# Side-chain swaps in a minibinder against a Kordiimonas DUF4286 family protein

The binding site on the DUF4286 family protein from Kordiimonas posed a problem of mixed chemistry. Its helices and strands placed aromatic rings beside charged and polar groups, so a binder had to cover hydrophobic surface without stripping water from groups that would then lack a partner.

Target sequence: MVLDETLYAVKVWVDPERGQAYINWLKGGHVAEVASAPGVIWARLIELEDCAPDGWLGFLALYAFESRQALEAYQTSDLFRSFAPIYKEFDGVFRAERAIGEVVEYHGR

Starting 69-residue minibinder: QTLKEKVVEEKEKELDENLDELNEEYFKPQGLTKEVAKKLFVEMAKDSDKLKTFDERLEDFIFFVKHYQ

Predicted starting complex, target first:
């Protein structure tokens, strides 16, 4: 059981007509690279079933950080900033939104 | 190194003058605390082209805040 786990969720919407290269990048190791950051316990990349109203495809990247401090260290790391050129390369073909929270209830098998 | 540090310190202070408004509009909705956002801005300013203005650096930063993963 992991105490003080902080869940970092990134929801991404991608243009189905122009966004294949972005999807290839996203699925091609980006999530694994973030998961290698100190304090990431696990990561999952999920293809969402629902589309945005404009028809864009949804993906959800989930990262469990061992603590809020570990997440904040990632958010100020060289790794985190290293993705900036990628975001500019794909400007216009994706949108990102985020949710961050501490786990307050946990059930597992 | 001292002059570079003073220029970065001045840019950080300029961000501070608008920090509450930027937090409500850009940082908080995107999952960044004010403290993390300030540190991030300073780090990105160290990496940026010396010829960029504060407004250009802020524009780059806001773009990053909207798109980070």
């Amino acid at each position: 059981m992991v105490l003080d786990e902080t869940l970092y969720a990134v929801k991404v919407w991608v243009d189905p007509e122009r966004g294949q290269a972005y999807i290839n990048w996203l699925k091609g190791g980006h999530v694994a690279e973030v998961a290698s950051a100190p304090g990431v316990i696990w990561a999952r990349l999920i293809e969402l079933e629902d589309c945005a109203p404009d028809g864009w495809l949804g993906f959800l990247a989930l990262y469990a950080f061992e603590s809020r401090q570990a997440l904040e260290a990632y958010q100020t790391s060289d790794l985190f900033r290293s993705f900036a050129p990628i975001y500019k390369e794909f400007d216009g073909v994706f949108r990102a939104e985020r949710a961050i929270g501490e786990v307050v209830e946990y059930h597992g098998r | 190194q001292t002059l570079k540090e003073k220029v970065v310190e001045e840019k950080e202070k300029e961000l501070d003058e608008n920090l509450d408004e930027l937090n409500e509009e850009y940082f908080k909705p995107q999952g960044l605390t004010k403290e993390v956002a300030k540190k991030l801005f300073v780090e990105m300013a160290k990496d940026s082209d010396k010829l960029k203005t504060f407004d250009e650096r802020l524009e780059d930063f806001i773009f990053f805040v909207k798109h980070y993963q």

All structures and effects on binding were computed, and none was measured. Each variant was built on, and compared with, the working design, meaning the best one so far. Swaps always refer to binder residues.

## L40->T

L40, in the binder's second helix, lay against target F80 and R81. Threonine here was predicted to be helpful and entered the working design. It preserved that packing and hydrogen-bonded to the backbone of target Q75, which may have outweighed a lost salt bridge between binder D47 and target R81.

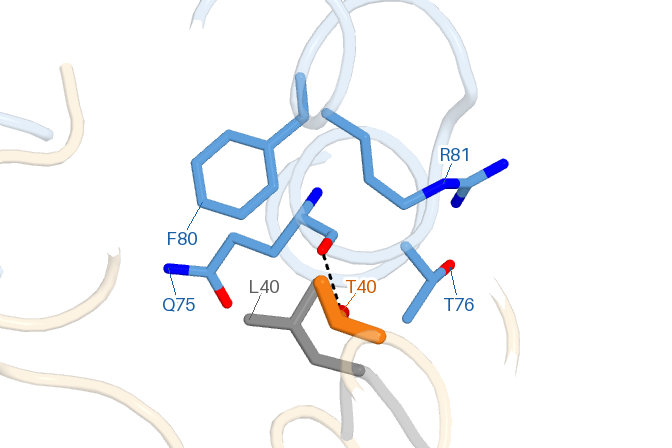
L40->T near target Q75, T76, F80 and R81, with the old side chain gray, the new one orange and target residues blue. The close-ups each come from a single predicted structure, whose polar contacts are dashed; some don't hold up in repeat predictions, and the text doesn't count them.

## Q30->N/Y68->Q

Loop residues Q30 and Y68 hydrogen-bonded to target R98, and Y68 also rested against target Y8 and F80. The pair of swaps outperformed the working design in silico and was kept. N30 maintained the bonds to R98, while Q68 replaced ring packing against Y8 with a hydrogen bond. A polar partner may have suited Y8, although this variant could not divide the credit.

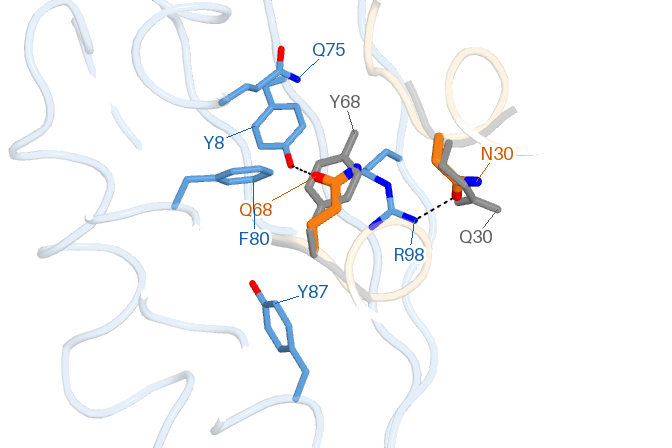
Q30->N/Y68->Q with target Y8, Q75, F80, Y87 and R98.

## E43->G

E43, in the second helix, leaned on target R81. Removing its side chain was predicted to be helpful, and glycine was carried forward. G43 only grazed R81, and binder Q69 lost contact with target W25 and H30, so the contacts did not explain the gain.

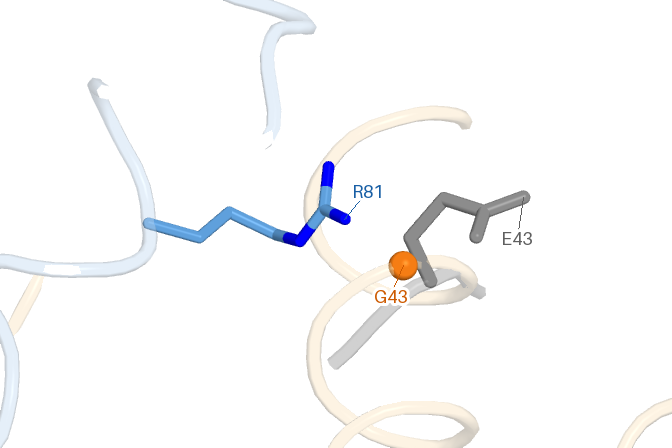
E43->G beside target R81.

## L51->F

Loop residue L51 had no lasting contact with the target. Phenylalanine was predicted to be harmless but offered no advantage, and leucine stayed. The ring also remained clear of the target, probably explaining the indifference.

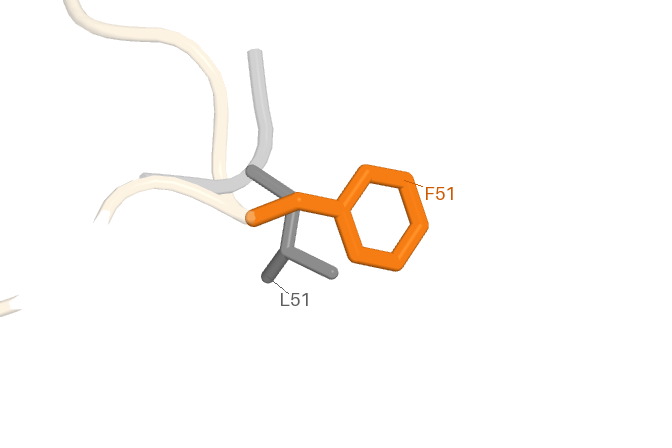
L51->F, with no target residue near enough to draw.

## K39->Y/Q69->V

K39, in the second helix, touched target T76, while terminal Q69 lay against target V10 and Y87 and hydrogen-bonded to Y22. The variant drew level with the working design in silico and was set aside. Y39 still met T76. V69 lost the Y22 bond but added packing with target V12 and H30, and the backbone of binder N30 released target R98. Gains and losses may have cancelled.

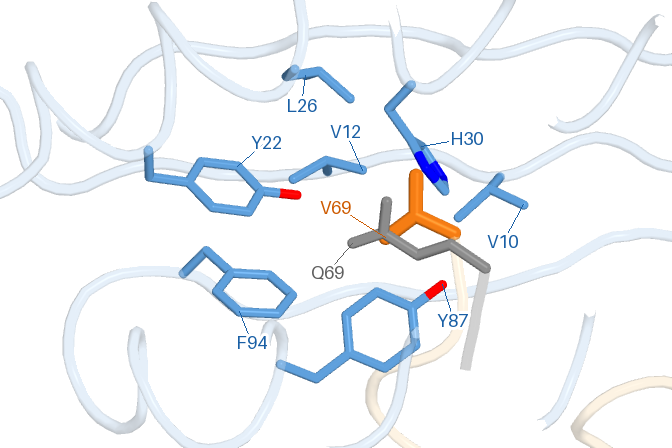
Q69->V among target V10, V12, Y22, H30 and Y87.

## Q68->Y

Q68 hydrogen-bonded to target Y8 and lay against F80 and R98. Restoring tyrosine alone was predicted to be harmful, so glutamine remained. The ring packed against Y8 without that bond, and the backbone of binder Q69 switched from target Y74 to Y8. This suggested that a slender amide served the position better than an aromatic ring.

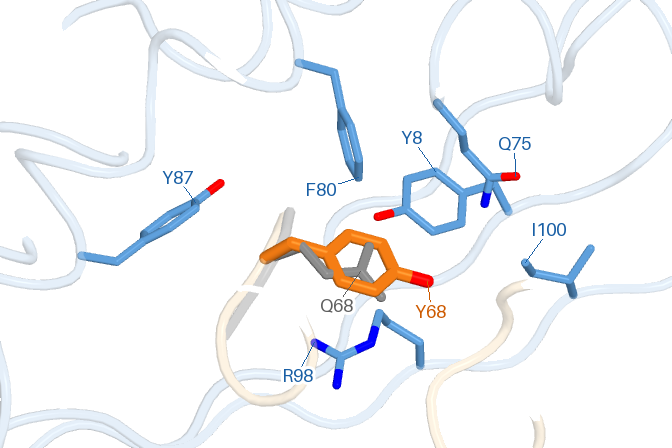
Q68->Y with target Y8, F80, Y87 and R98.

## L32->Q

Loop residue L32 rested on target Q75. With glutamine there, the variant underperformed severely in silico and was dropped. Q32 still reached Q75, but the backbones of binder N30 and G31 lost their bonds to target R98 and Q75, respectively, and binder T40 left target F80. Leucine's hydrophobic bulk probably helped hold the loop in position.

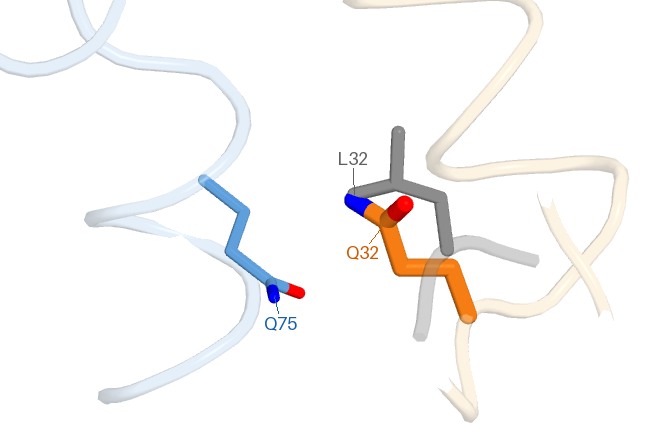
L32->Q beside target Q75.

## F64->K/K66->M

In the third helix, F64 nestled among target F80, R81, A84 and Y87, while the K66 backbone bonded to target R98. The combination was predicted to be very harmful and was rejected. No reliable binding pose emerged. Placing a charge in a largely hydrophobic patch was a plausible cause, though the methionine could have contributed.

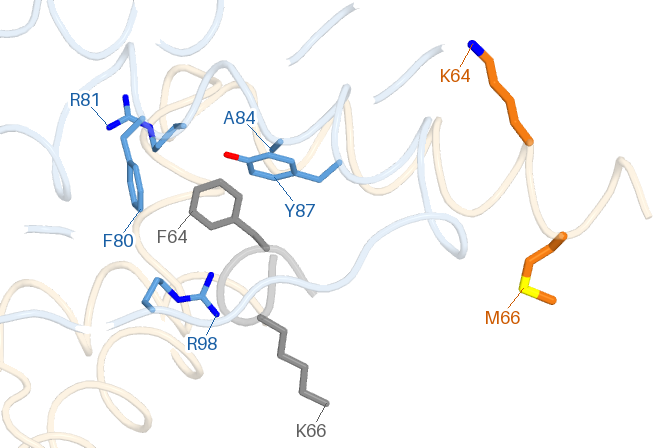
F64->K/K66->M laid onto the earlier design's pose, with target F80, R81, A84, Y87 and R98.

## F64->E

Glutamate alone replaced the F64 ring that lay between target F80 and Y87. This variant underperformed by a wide margin in silico, and phenylalanine stayed. Its placement on the target was uncertain. Even a charge complementary to nearby target R81 apparently could not substitute for aromatic packing.

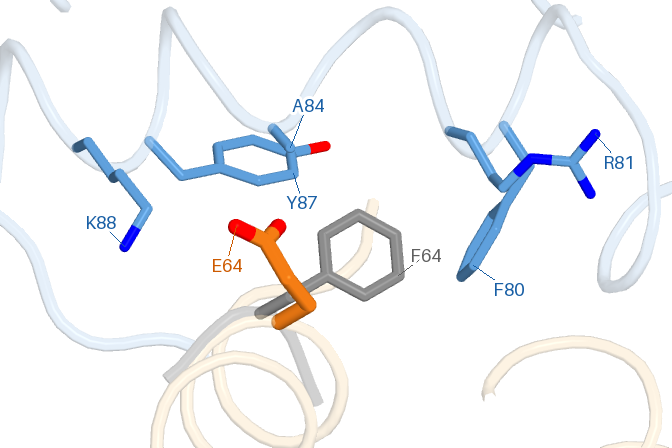
F64->E with target F80, R81, A84, Y87 and K88.

## K39->E/T40->L

K39 touched target T76, and T40 hydrogen-bonded to the backbone of target Q75. Together the swaps were predicted to be harmless, leaving the working design unchanged. E39 and L40 preserved the packing, but the Q75 bond disappeared. Since threonine had earlier ranked above leucine, glutamate may have offset a loss, although the contacts did not show how.

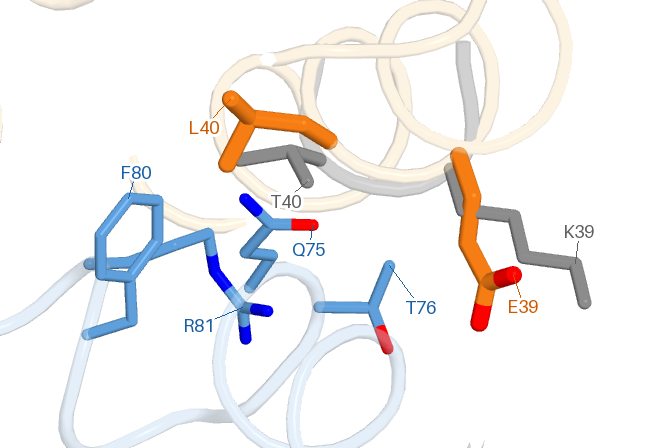
K39->E/T40->L near target Q75, T76, F80 and R81.

## D47->E/K52->L

In the working design, loop residue D47 again formed a salt bridge with target R81, whereas K52 had no stable target partner. The variant outperformed it in silico, and both swaps were adopted. E47 kept the bridge and also packed against R81, despite approaching the like charge of target D78, while L52 stayed off the interface. Glutamate's longer reach may have helped, but neither swap was tested alone.

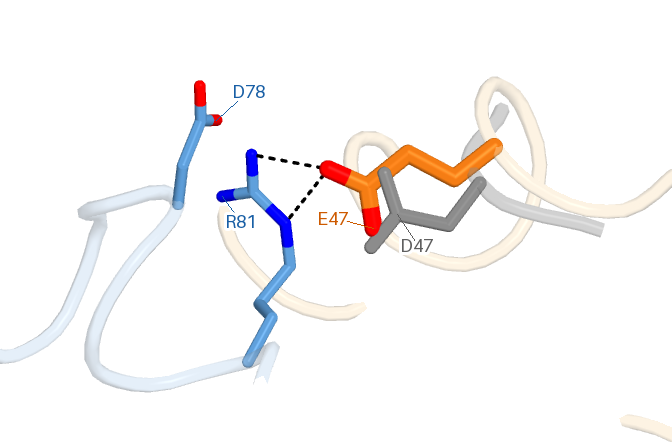
D47->E beside target D78 and R81.

## N30->Q/T40->I

N30 hydrogen-bonded to target R98, and T40 engaged target Q75, F80 and R81. These swaps were predicted to be strongly harmful and were discarded. Q30 retained the side-chain bond to R98 but lost the backbone one, and I40 held only F80. A longer amide and a missing hydroxyl could each have disturbed the fit.

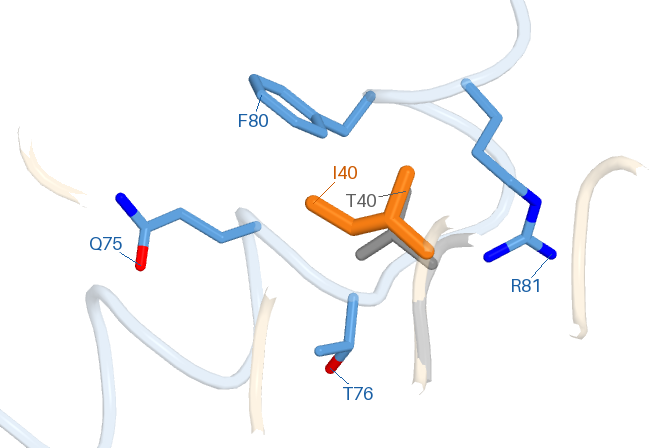
T40->I with target Q75, T76, F80 and R81.

## G43->A/E47->F

G43 scarcely reached target R81, the salt-bridge partner of E47. Alanine with phenylalanine underperformed in silico, and neither was retained. A43 gained packing against R81, but F47 made no persistent target contact. Loss of the charge pair was a likely cost, though a penalty from alanine could not be excluded.

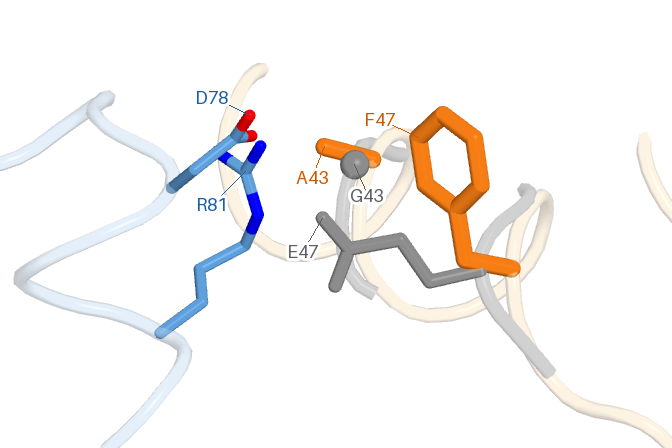
G43->A/E47->F near target D78 and R81.

## T40->L

T40, bonded to the backbone of target Q75, was now changed to leucine alone. The swap was predicted to be harmful, so threonine stayed. L40 covered target F80 and R81 but could not supply the hydrogen bond. This supported a role for the hydroxyl, whose loss may earlier have been masked by K39->E or the different background.

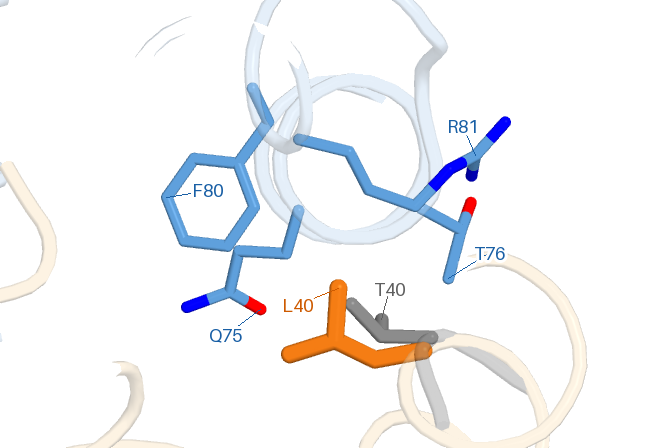
T40->L with target Q75, T76, F80 and R81.

## V65->Q/Q68->F

V65, in the third helix, brushed target R98, and Q68 hydrogen-bonded to target Y8. In silico the variant greatly underperformed, and it was abandoned. It yielded no trustworthy pose from which to read contacts. The result was consistent with the earlier cost of a ring at position 68, but V65->Q might also have unsettled the helix's packing.

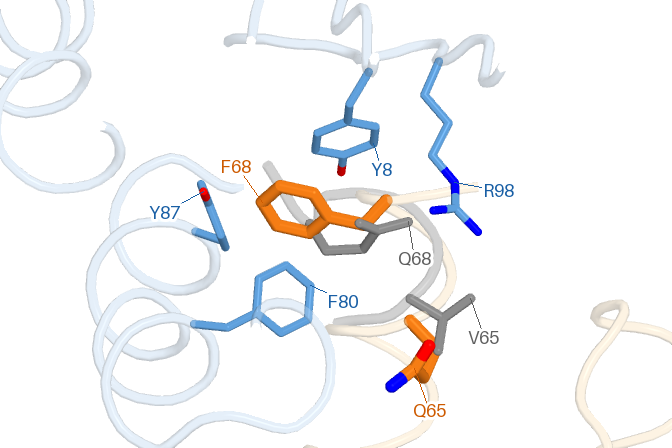
V65->Q/Q68->F with target Y8, F80, Y87 and R98.

## F63->Y/F64->I

F63 lay along target Y87, K88 and D91, next to the patch filled by binder F64. Swapping both was predicted to be highly harmful, and the phenylalanines remained. The new tyrosine added hydrogen bonds to D91 and the Y87 backbone, but I64 reached only target A84. Lost packing at position 64 probably dominated, suggesting that size and shape mattered as well as hydrophobicity.

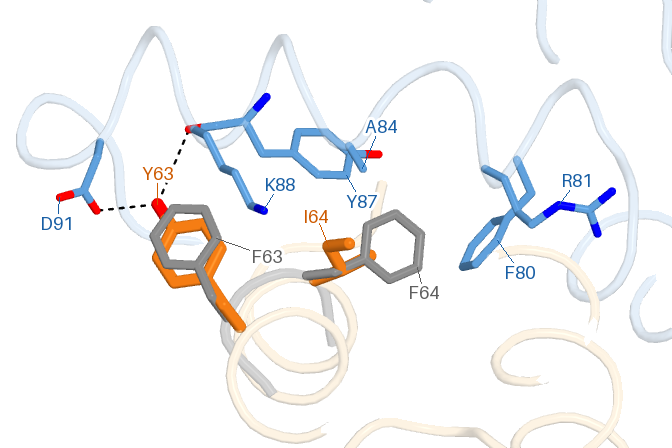
F63->Y/F64->I among target F80, R81, A84, Y87, K88 and D91.

## Q69->Y

Q69 sat against target V10 and Y87, and at this stage its side chain bonded to target Y22 and H30. Tyrosine underperformed sharply in silico and was not kept. It gained packing with target V12, L26, H30 and A61, but the H30 hydrogen bond vanished, as did the backbone bond from binder N30 to target R98. The bulky ring may have fitted only by displacing other parts of the binder.

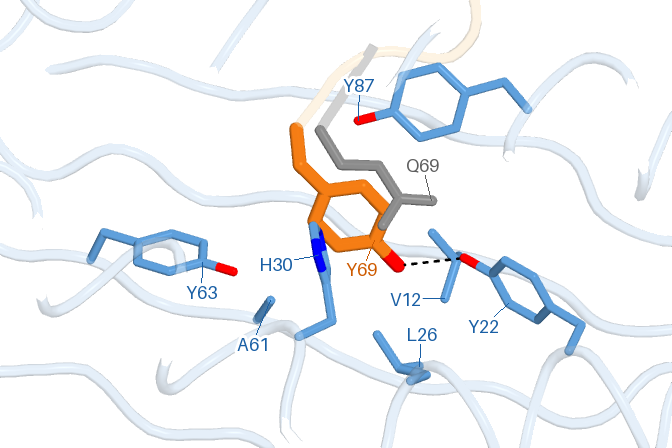
Q69->Y among target V12, Y22, L26, H30, A61 and Y87.

## E47->L/D60->N

E47 and third-helix D60 formed salt bridges with target R81 and K88, respectively. Neutralizing both was predicted to be very harmful, and the acids were retained. L47 still lay against R81, while N60 hardly reached K88. Lost charge pairing was the likely cause, though the share of each bridge was unresolved.

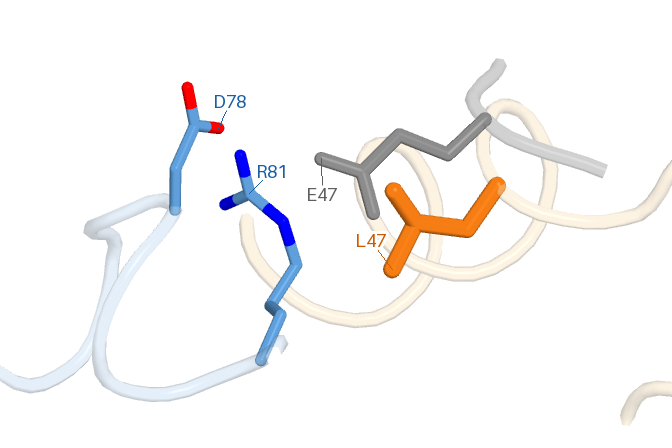
E47->L beside target D78 and R81.

## L40->T/Q30->N/Y68->Q/E43->G/D47->E/K52->L

The best design overall combined these swaps. It far outperformed the start in silico, and its interface was predicted with confidence.

Final sequence: QTLKEKVVEEKEKELDENLDELNEEYFKPNGLTKEVAKKTFVGMAKESDKLLTFDERLEDFIFFVKHQQ

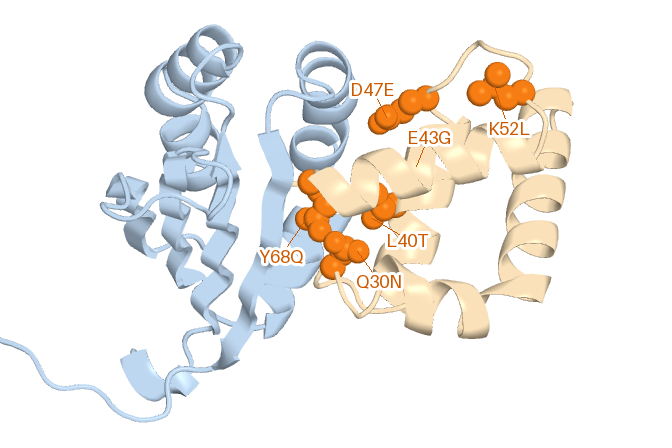
The final complex, with the target pale blue, the binder pale orange and side chains that differ from the start as orange spheres.

## What the predictions favored

The predictions favored a hydrophobic anchor surrounded by well-fitted polar groups. Binder F64 supplied that anchor against target F80, R81, A84 and Y87, and every variant lacking it fared far worse. Binder F63 and H67 extended the aromatic surface, although their individual importance was not isolated. Leucine was strongly preferred over glutamine at binder position 32, beside target Q75.

Around this core, the favored binder offered a threonine hydroxyl at 40 to the backbone of target Q75 and a glutamine at 68 to target Y8. Glutamine at 69 reached target Y22 and H30, with valine tolerated in one paired swap. Evidence from combined swaps also favored asparagine at 30 for target R98 and acids at 47 and 60 for target R81 and K88. Glycine was preferred over glutamate at 43 for unclear reasons, while positions 39 and 51 appeared permissive.

The changes to avoid were charged or smaller side chains at 64, aromatic rings at 68 or 69, and removal of the acids facing the target's basic residues. Extra contacts did not improve predicted binding when they came at the expense of the anchor, and added bulk at the binder's end was a poor trade for its hydrogen bonds.